# Editing an antibody against a DUF2642 protein

The target is a DUF2642 domain-containing protein from Bacillales: MDDQQQSVEFVSNFDPFVYQTLTSAVGGKIVVQLSNNSVVTGVLKEVVPDHIVVEKNGTPFYVRIQQIIWVSPASHK

The starting antibody Fv, numbered sequentially along each chain: VH: QVQLQQSGPELVRPGVSVKISCKGSGHTFTNVDLHWVRQSHVKSLEWIGVISAGNGKTNYNQRFKGKATMTVDKSSSTAYLELARLTSEDSAIYYCSRDDGSLEDGLGYWGQGTTLTVSS VL: DIMLTQSPLSLPVSLGDQASISCRSSQGPNPGVLIFLLEWYLQKPGQSPKLLIYKASNRFSGVPDRFSGSGSGTDFILKISRVEAEDLGVYYCFQGLDEPLTFGGGTKLEIK

Here is the predicted structure of the unmutated complex.
């Protein structure tokens, strides 16, 4: 099997332990630091292999997992 | 320019309900969270809750569950706060407030306040 | 609930003085991220609150640079480098980290 073509040497940014941790936080408010130094907050609506959905003010924001430096819950509950 | 215009003052008797409105203008209403905050002489500023104008999802301060009901009407760009079973302890100025829809901003826009007086 | 305790409750100043207002939170479940959701508001007499500072240190649009915020963990400070008459009123800190969202009790900045 050869990916050098063009299948685009696309390395999925899937990290199963980060993914598992994020999945357990779905429905809760989170704080996220992004690689561009922005910090965003909102409700974690969905986690898929390459991004999360953070909802703020009724608006979904699709945040690539590879751009996340850290995620912290806004509260332990 | 963003403006939040609230309904006028209310003087009511204990036990009734009141519905306060907050009409937005000046930009898109559907991308914001709307907060309700009350201010009394005794407890100063208390957060009542937040409603997402986009989908109507609410989060209430537990102290106001059963007392307050927040709704939005997107077609008129108006949020509502209904307060039930009023007592004199509910006398306060009620504010609506919102952000500008960005992820990094606080509550930059506030209504003028609606004074509620509950007297026997 | 996160309780925000402000001090002093009243701060008499002369115009042109520097003023410092403190906000301390109770230990919340994640105080390391409170700085990203800590805000300061000014309420002038007869007016609604107005946002001054968000994310502990970022000035909101139109806020003069004589206002500055700092802090980390559970301890935050708002400074006004040269108080002007338009700065008088009650200052509140606010946390958006954990529900219920809460305000501090207020600090009244007034002429002595």

All structures and binding outcomes here are computed predictions rather than measurements.

## The light chain and the target's C-terminal tail

The first variant combines heavy-chain N55L with light-chain D98I and is predicted to bind better. In CDR-H2, Leu55 rests against target Gly58, which the asparagine only grazed. In CDR-L3, Ile98 gives up a hydrogen bond to target Ser75 but lies against both Ala74 and Ser75. Elsewhere, heavy-chain Asp33 gains a salt bridge to target Lys56, and light-chain Asn30 gains a backbone hydrogen bond with target Ala74. Nonpolar side chains may suit these small target residues, though neither edit can be credited alone. This becomes the current lead.

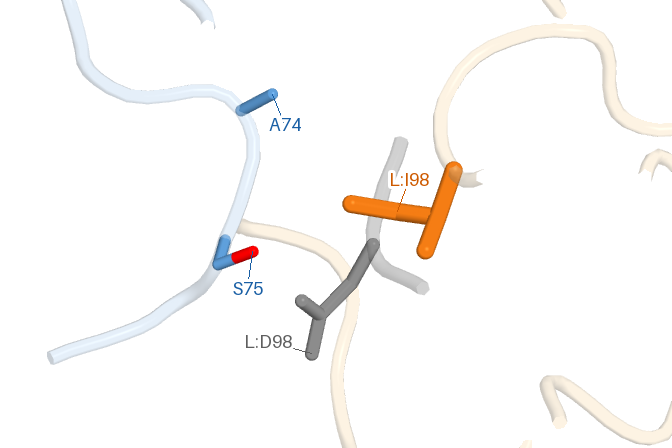
Light-chain D98I beside target Ala74 and Ser75, with the old side chain gray, the new one orange and target residues blue. These views use one predicted model apiece and draw its polar contacts as dashes; the description keeps to bonds found in a majority of the models.

Light-chain P31T and I98Q bring a large predicted loss. In the current lead, Pro31 touches target His76, and Ile98 covers target Ala74 and Ser75. Polar replacements may weaken that packing, but the variant cannot be placed reliably on the target, so its contacts are unknown.

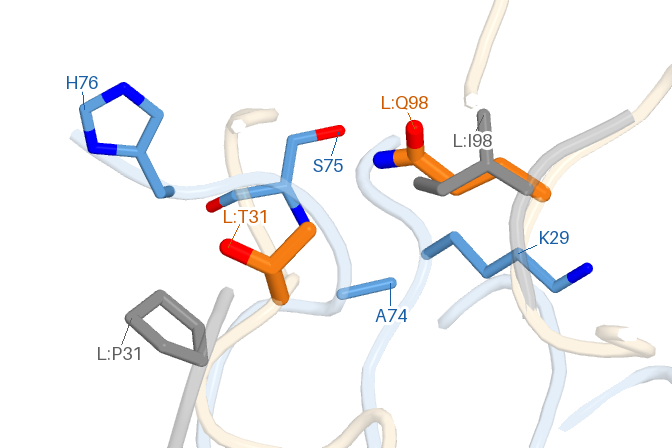
Light-chain I98Q and P31T, laid onto the earlier design's pose, near target Ala74, Ser75 and His76.

With heavy-chain S102A and light-chain N30S and L37F, predicted binding is reduced. Asn30 in CDR-L1 hydrogen-bonds to target Ser72, Pro73 and Ala74, whereas the shorter serine keeps only the bond to the Pro73 backbone. That loss may outweigh the added reach of Phe37 to target Val31 and Val39. Heavy-chain position 102 makes little contact either way.

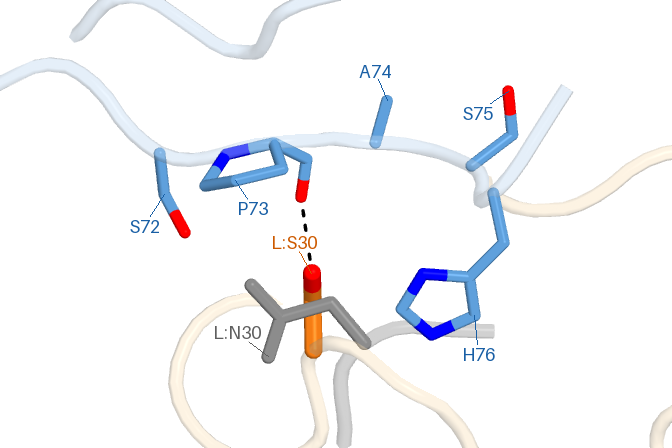
Light-chain N30S alongside target Ser72 through His76.

## Around the target's Lys56 and its strand surface

Heavy-chain D33N with light-chain L97P is predicted to bind far worse. No dependable structure emerges, but chemistry suggests reasons. Neutral asparagine cannot keep Asp33's salt bridge to target Lys56, and proline may distort the backbone through which Leu97 hydrogen-bonds to target Lys29.

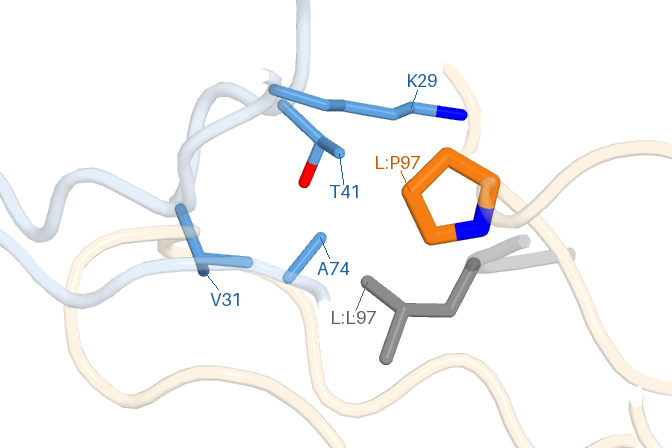
Light-chain L97P, overlaid on the earlier design's pose, with target Lys29, Val31, Thr41 and Ala74.

Pairing heavy-chain L55I with light-chain F36L is predicted to impair binding severely. Phe36 sits against target Val39 and Trp70, a hydrophobic patch that leucine may cover less well than a ring. Isoleucine also branches closer to the backbone than Leu55, which could spoil the fit at target Gly58. The variant's position is too uncertain to check either idea.

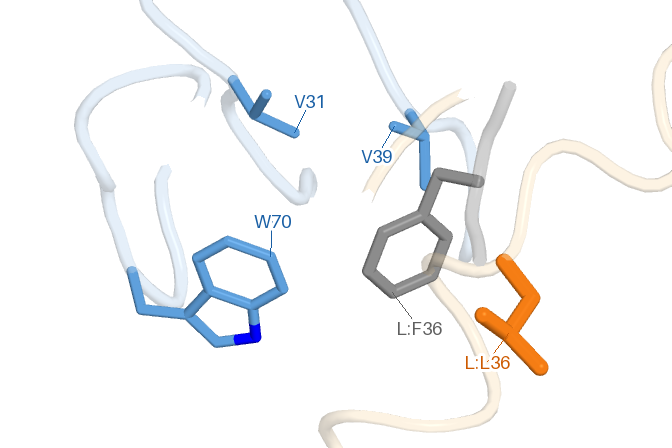
Light-chain F36L near target Val31, Val39 and Trp70.

Heavy-chain S52N plus light-chain L97E and E99D gives a predicted loss. Locally, there are new contacts: Asn52 hydrogen-bonds to target Thr59, and Asp99 forms a salt bridge with target Lys29. Glu97 keeps its backbone bond while shifting from target Ala74 to Val31. However, the unedited light-chain Asn30 loses its hydrogen bonds to the target's tail, which may cost more than the edits add.

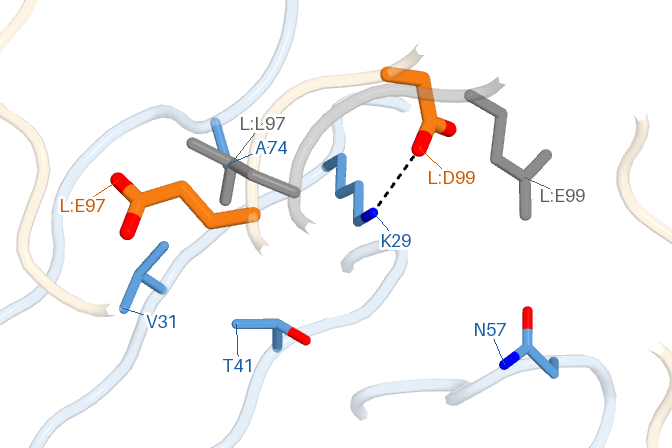
Light-chain L97E and E99D with target Lys29, Val31, Asn57 and Ala74.

## CDR-L1 and the surrounding loops

Light-chain P29E and V33I are predicted to be harmful together. Ile33 retains the valine's contacts with target Val31 and Trp70 and adds Ser72, while Glu29 finds no lasting partner where proline skimmed the tail. Between them, Asn30 loses its backbone bond to target Ala74 and its contact with Ser75 and His76, suggesting that the loop sits less well.

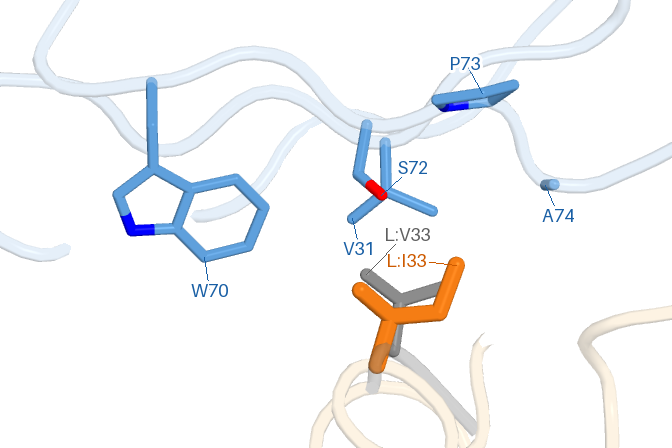
Light-chain V33I beside target Val31, Trp70 and Ser72.

Predicted binding falls sharply with heavy-chain E104S and light-chain L97F. Serine may be too short to keep Glu104's hydrogen bond to target Ser38, and phenylalanine may crowd Leu97's place by target Ala74. Without a credible model of the complex, both remain guesses.

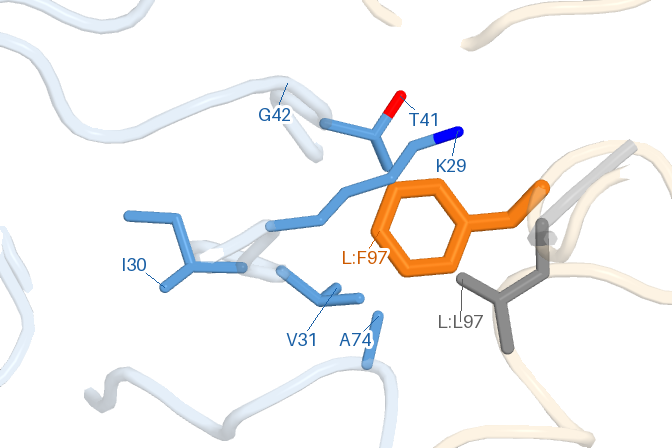
Light-chain L97F among target Lys29, Val31, Thr41 and Ala74.

A variant carrying heavy-chain S52Y and light-chain P29E and N30D is predicted to bind much worse. Its new contacts are unresolved. Aspartate lacks the side-chain hydrogen-bond donor that Asn30 can offer the target's tail, and tyrosine adds considerable bulk where Ser52 lightly brushes target Asn57 and Thr59. Either could contribute.

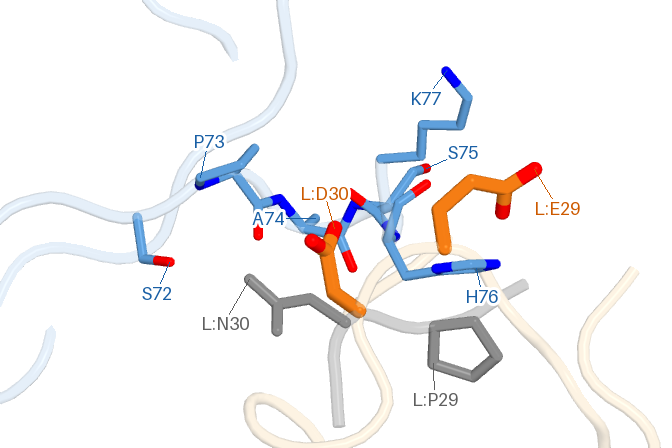
Light-chain N30D and P29E, superimposed on the earlier design's pose, along target Ser72 through Lys77.

Light-chain L37F, K55F and L97F produce a large predicted loss. Leu37 meets target Thr41, Lys55 lies at the fringe near target Asn37 and Val39, and Leu97 meets target Ala74. The modelled variant settles into no clear position, perhaps because so many rigid rings do not fit here.

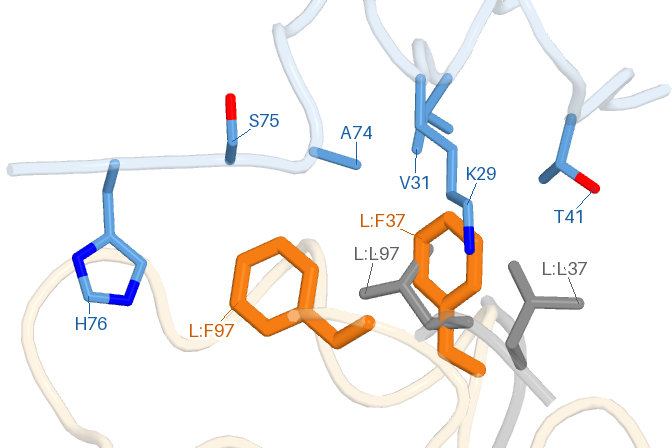
Light-chain L97F and L37F near target Lys29, Val31, Thr41 and Ala74.

## CDR-H2 and the turn at target Gly58

Heavy-chain S52E and K57V are predicted to be very harmful as a pair. Valine may not reach target Gly58 as Lys57 does. The edits also make CDR-H2 more negative near target Glu55, so repulsion is possible, although there is no trustworthy structure to show it.

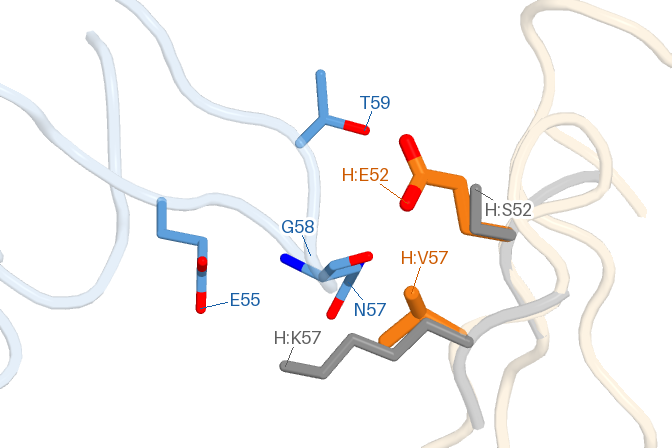
Heavy-chain S52E and K57V, laid onto the earlier design's pose, by target Glu55, Asn57, Gly58 and Thr59.

## CDR-L3 between target Lys29 and Ala74

Light-chain I98S with E99D reduces predicted binding. Serine loses the isoleucine's hold on target Ala74 and Ser75, and Asp99 only grazes target Lys29, this time without a salt bridge. Light-chain Asn30 again loses its backbone bond to target Ala74, so Ile98 may help hold the tail against CDR-L1.

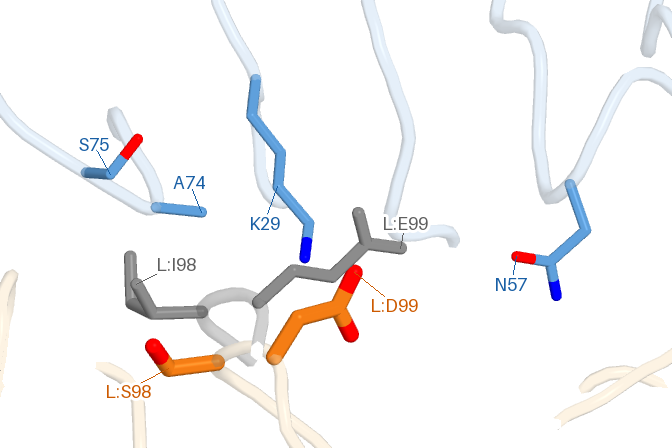
Light-chain I98S and E99D with target Lys29, Asn57, Ala74 and Ser75.

The variant with light-chain K55R and L97I is predicted to bind worse. Arg55 makes firmer contact with target Val39, and Ile97 adds target Val31 to the leucine's partners. Yet light-chain Asn30 loses its bond to target Ala74, and light-chain Val33 parts from target Trp70. The local gains seem to come at CDR-L1's expense.

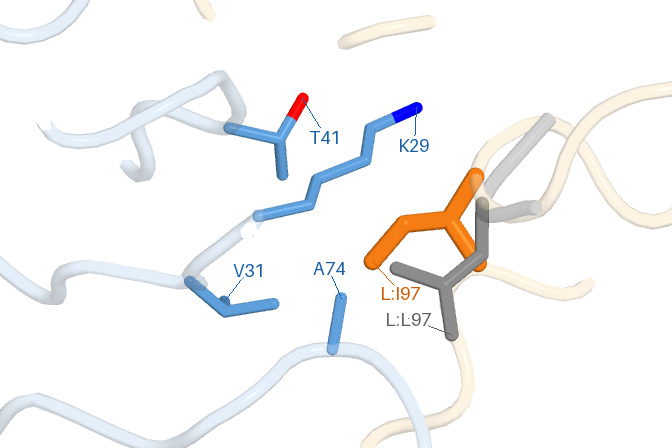
Light-chain L97I beside target Lys29, Val31, Thr41 and Ala74.

For light-chain G28K with I98F, predicted binding is greatly reduced. Gly28 has only glancing contact with the target's tail, while Ile98 fits against target Ala74 and Ser75. A ring may be too bulky there, but the variant's placement is uncertain and the edits cannot be separated.

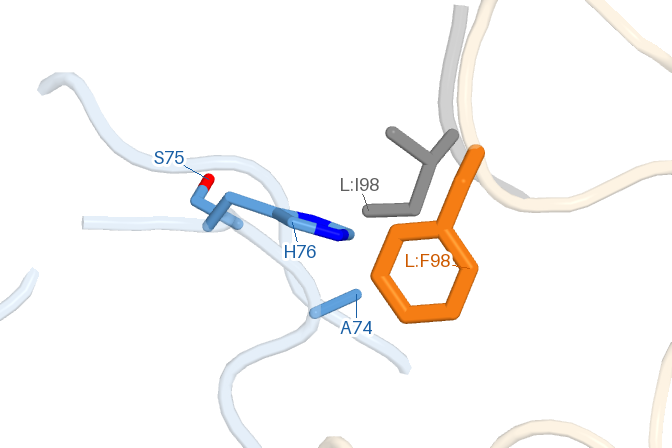
Light-chain I98F near target Ala74, Ser75 and His76.

Combining light-chain L37M and L97I leads to a steep predicted loss. The original leucines touch target Thr41 and Ala74, respectively. Both replacements remain hydrophobic, which hints that shape matters, though no reliable new contacts are available to explain the result.

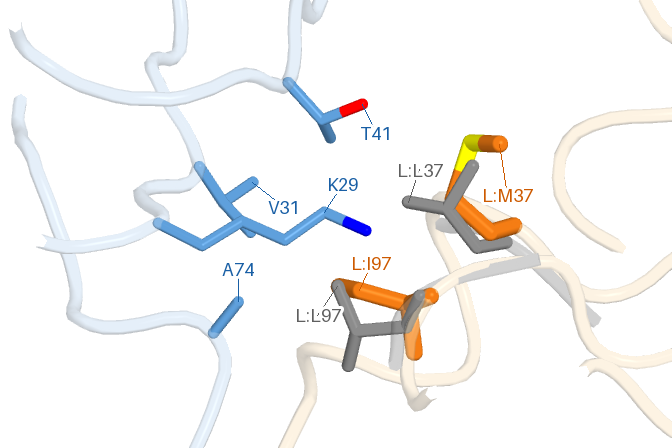
Light-chain L97I and L37M with target Lys29, Val31, Thr41 and Ala74.

Light-chain V33I and L97I together are predicted to impair binding heavily. This complex is poorly defined, but each edit appeared earlier in a variant that loosened light-chain Asn30 from the target's tail, and those disturbances may compound. The current lead still carries only heavy-chain N55L and light-chain D98I.

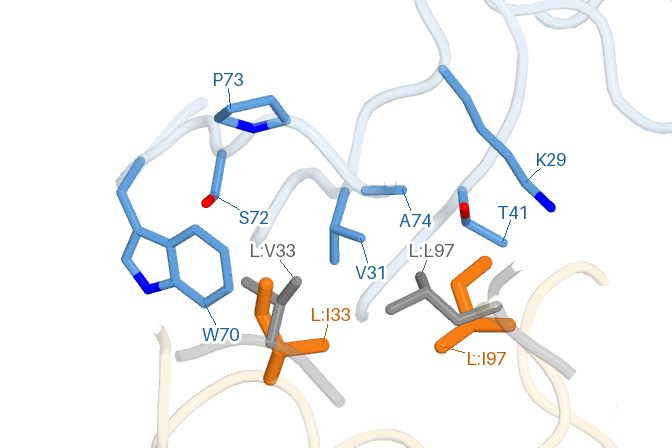
Light-chain L97I and V33I near target Lys29, Val31, Trp70 and Ala74.

## The strand around target Val39

Heavy-chain E104D with light-chain G28K is predicted to improve binding. In CDR-H3, the shorter Asp104 trades a hydrogen bond with target Ser38 for one with the backbone of Val39, and nestles against that valine. Lys28 forms a backbone-to-backbone bond with target His76, although light-chain Asn30 loses touch with that histidine. Since G28K also appeared in a large predicted loss, its effect may be minor or depend on context. Both edits enter the current lead.

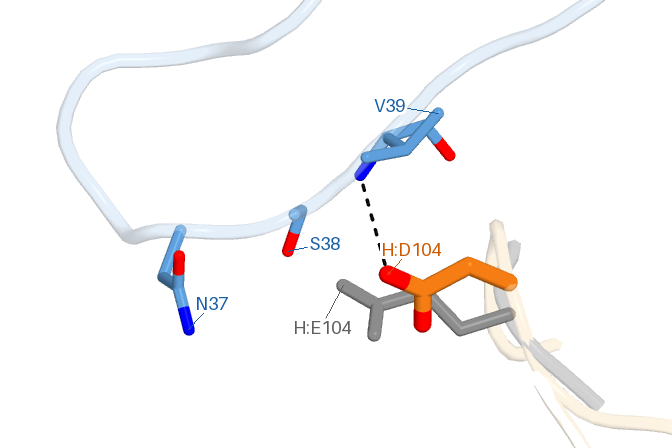
Heavy-chain E104D beside target Asn37, Ser38 and Val39.

Heavy-chain S52N, light-chain F36Y and the light-chain reversion K28G yield a predicted gain. Asn52 keeps the hydrogen bond that serine now makes to target Thr59 and adds one to the backbone of target Asn57, while heavy-chain Leu55 settles back against target Gly58. Tyr36 preserves the ring's contact with target Val39 and Trp70. Gly28 retains the bond to target His76, so that contact needs no lysine side chain. Asn52 is a plausible contributor, but it also featured in an earlier predicted loss. All three edits are kept.

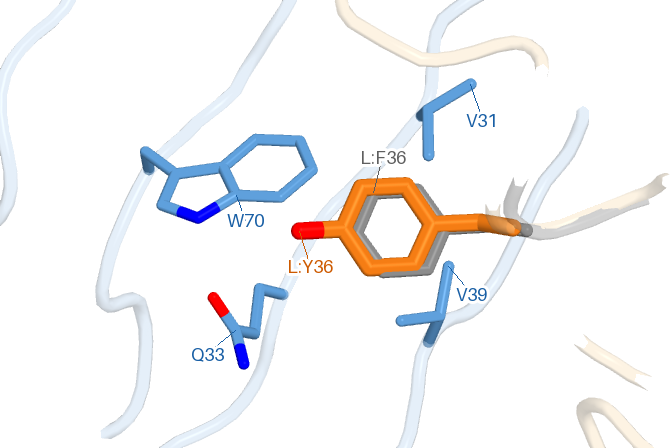
Light-chain F36Y with target Val31, Gln33, Val39 and Trp70.

## The whole interface

This last variant is the best overall and is predicted to bind far better than the start, with moderate confidence in its modelled interface. It carries heavy-chain S52N, N55L and E104D, and light-chain F36Y and D98I.

Its sequence: VH: QVQLQQSGPELVRPGVSVKISCKGSGHTFTNVDLHWVRQSHVKSLEWIGVINAGLGKTNYNQRFKGKATMTVDKSSSTAYLELARLTSEDSAIYYCSRDDGSLDDGLGYWGQGTTLTVSS VL: DIMLTQSPLSLPVSLGDQASISCRSSQGPNPGVLIYLLEWYLQKPGQSPKLLIYKASNRFSGVPDRFSGSGSGTDFILKISRVEAEDLGVYYCFQGLIEPLTFGGGTKLEIK

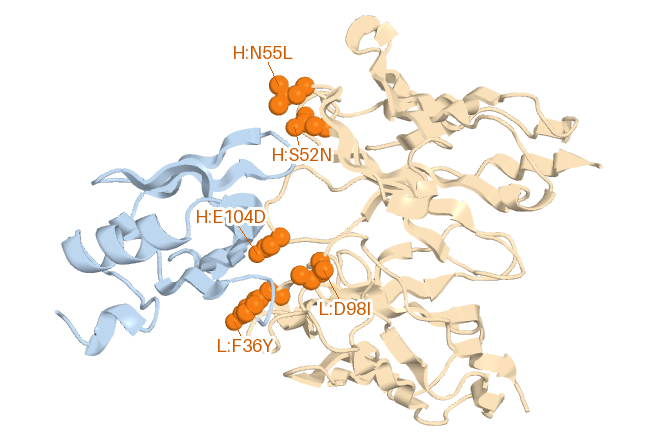
The final complex, with the target pale blue, the binder pale orange and side chains that differ from the start as orange spheres.

Because edits always came in groups, preferences at single positions are inferences. On the heavy chain, the predictions favor acidic Asp33 and Asp99 around target Lys56, and a compact hydrogen-bonding residue at position 52 for target Asn57 and Thr59. They also favor heavy-chain Leu55 against target Gly58, heavy-chain Leu103 against target Val40 and Phe61, and a short acid at heavy-chain position 104 for the backbone of target Val39.

On the light chain, they favor Val33 and an aromatic residue at position 36 over the target's Val31, Val39 and Trp70 patch, with aliphatic light-chain Leu97 and Ile98 around target Ala74. Light-chain Asn30 appears central: every poorer variant with interpretable contacts loses the backbone bond from this position to target Ala74.

The predictions argue against replacing light-chain Leu97, putting polar or aromatic residues at light-chain position 98, or neutralizing heavy-chain Asp33. Above all, they disfavor adding a local contact at the cost of CDR-L1's hydrogen bonds to the target's tail.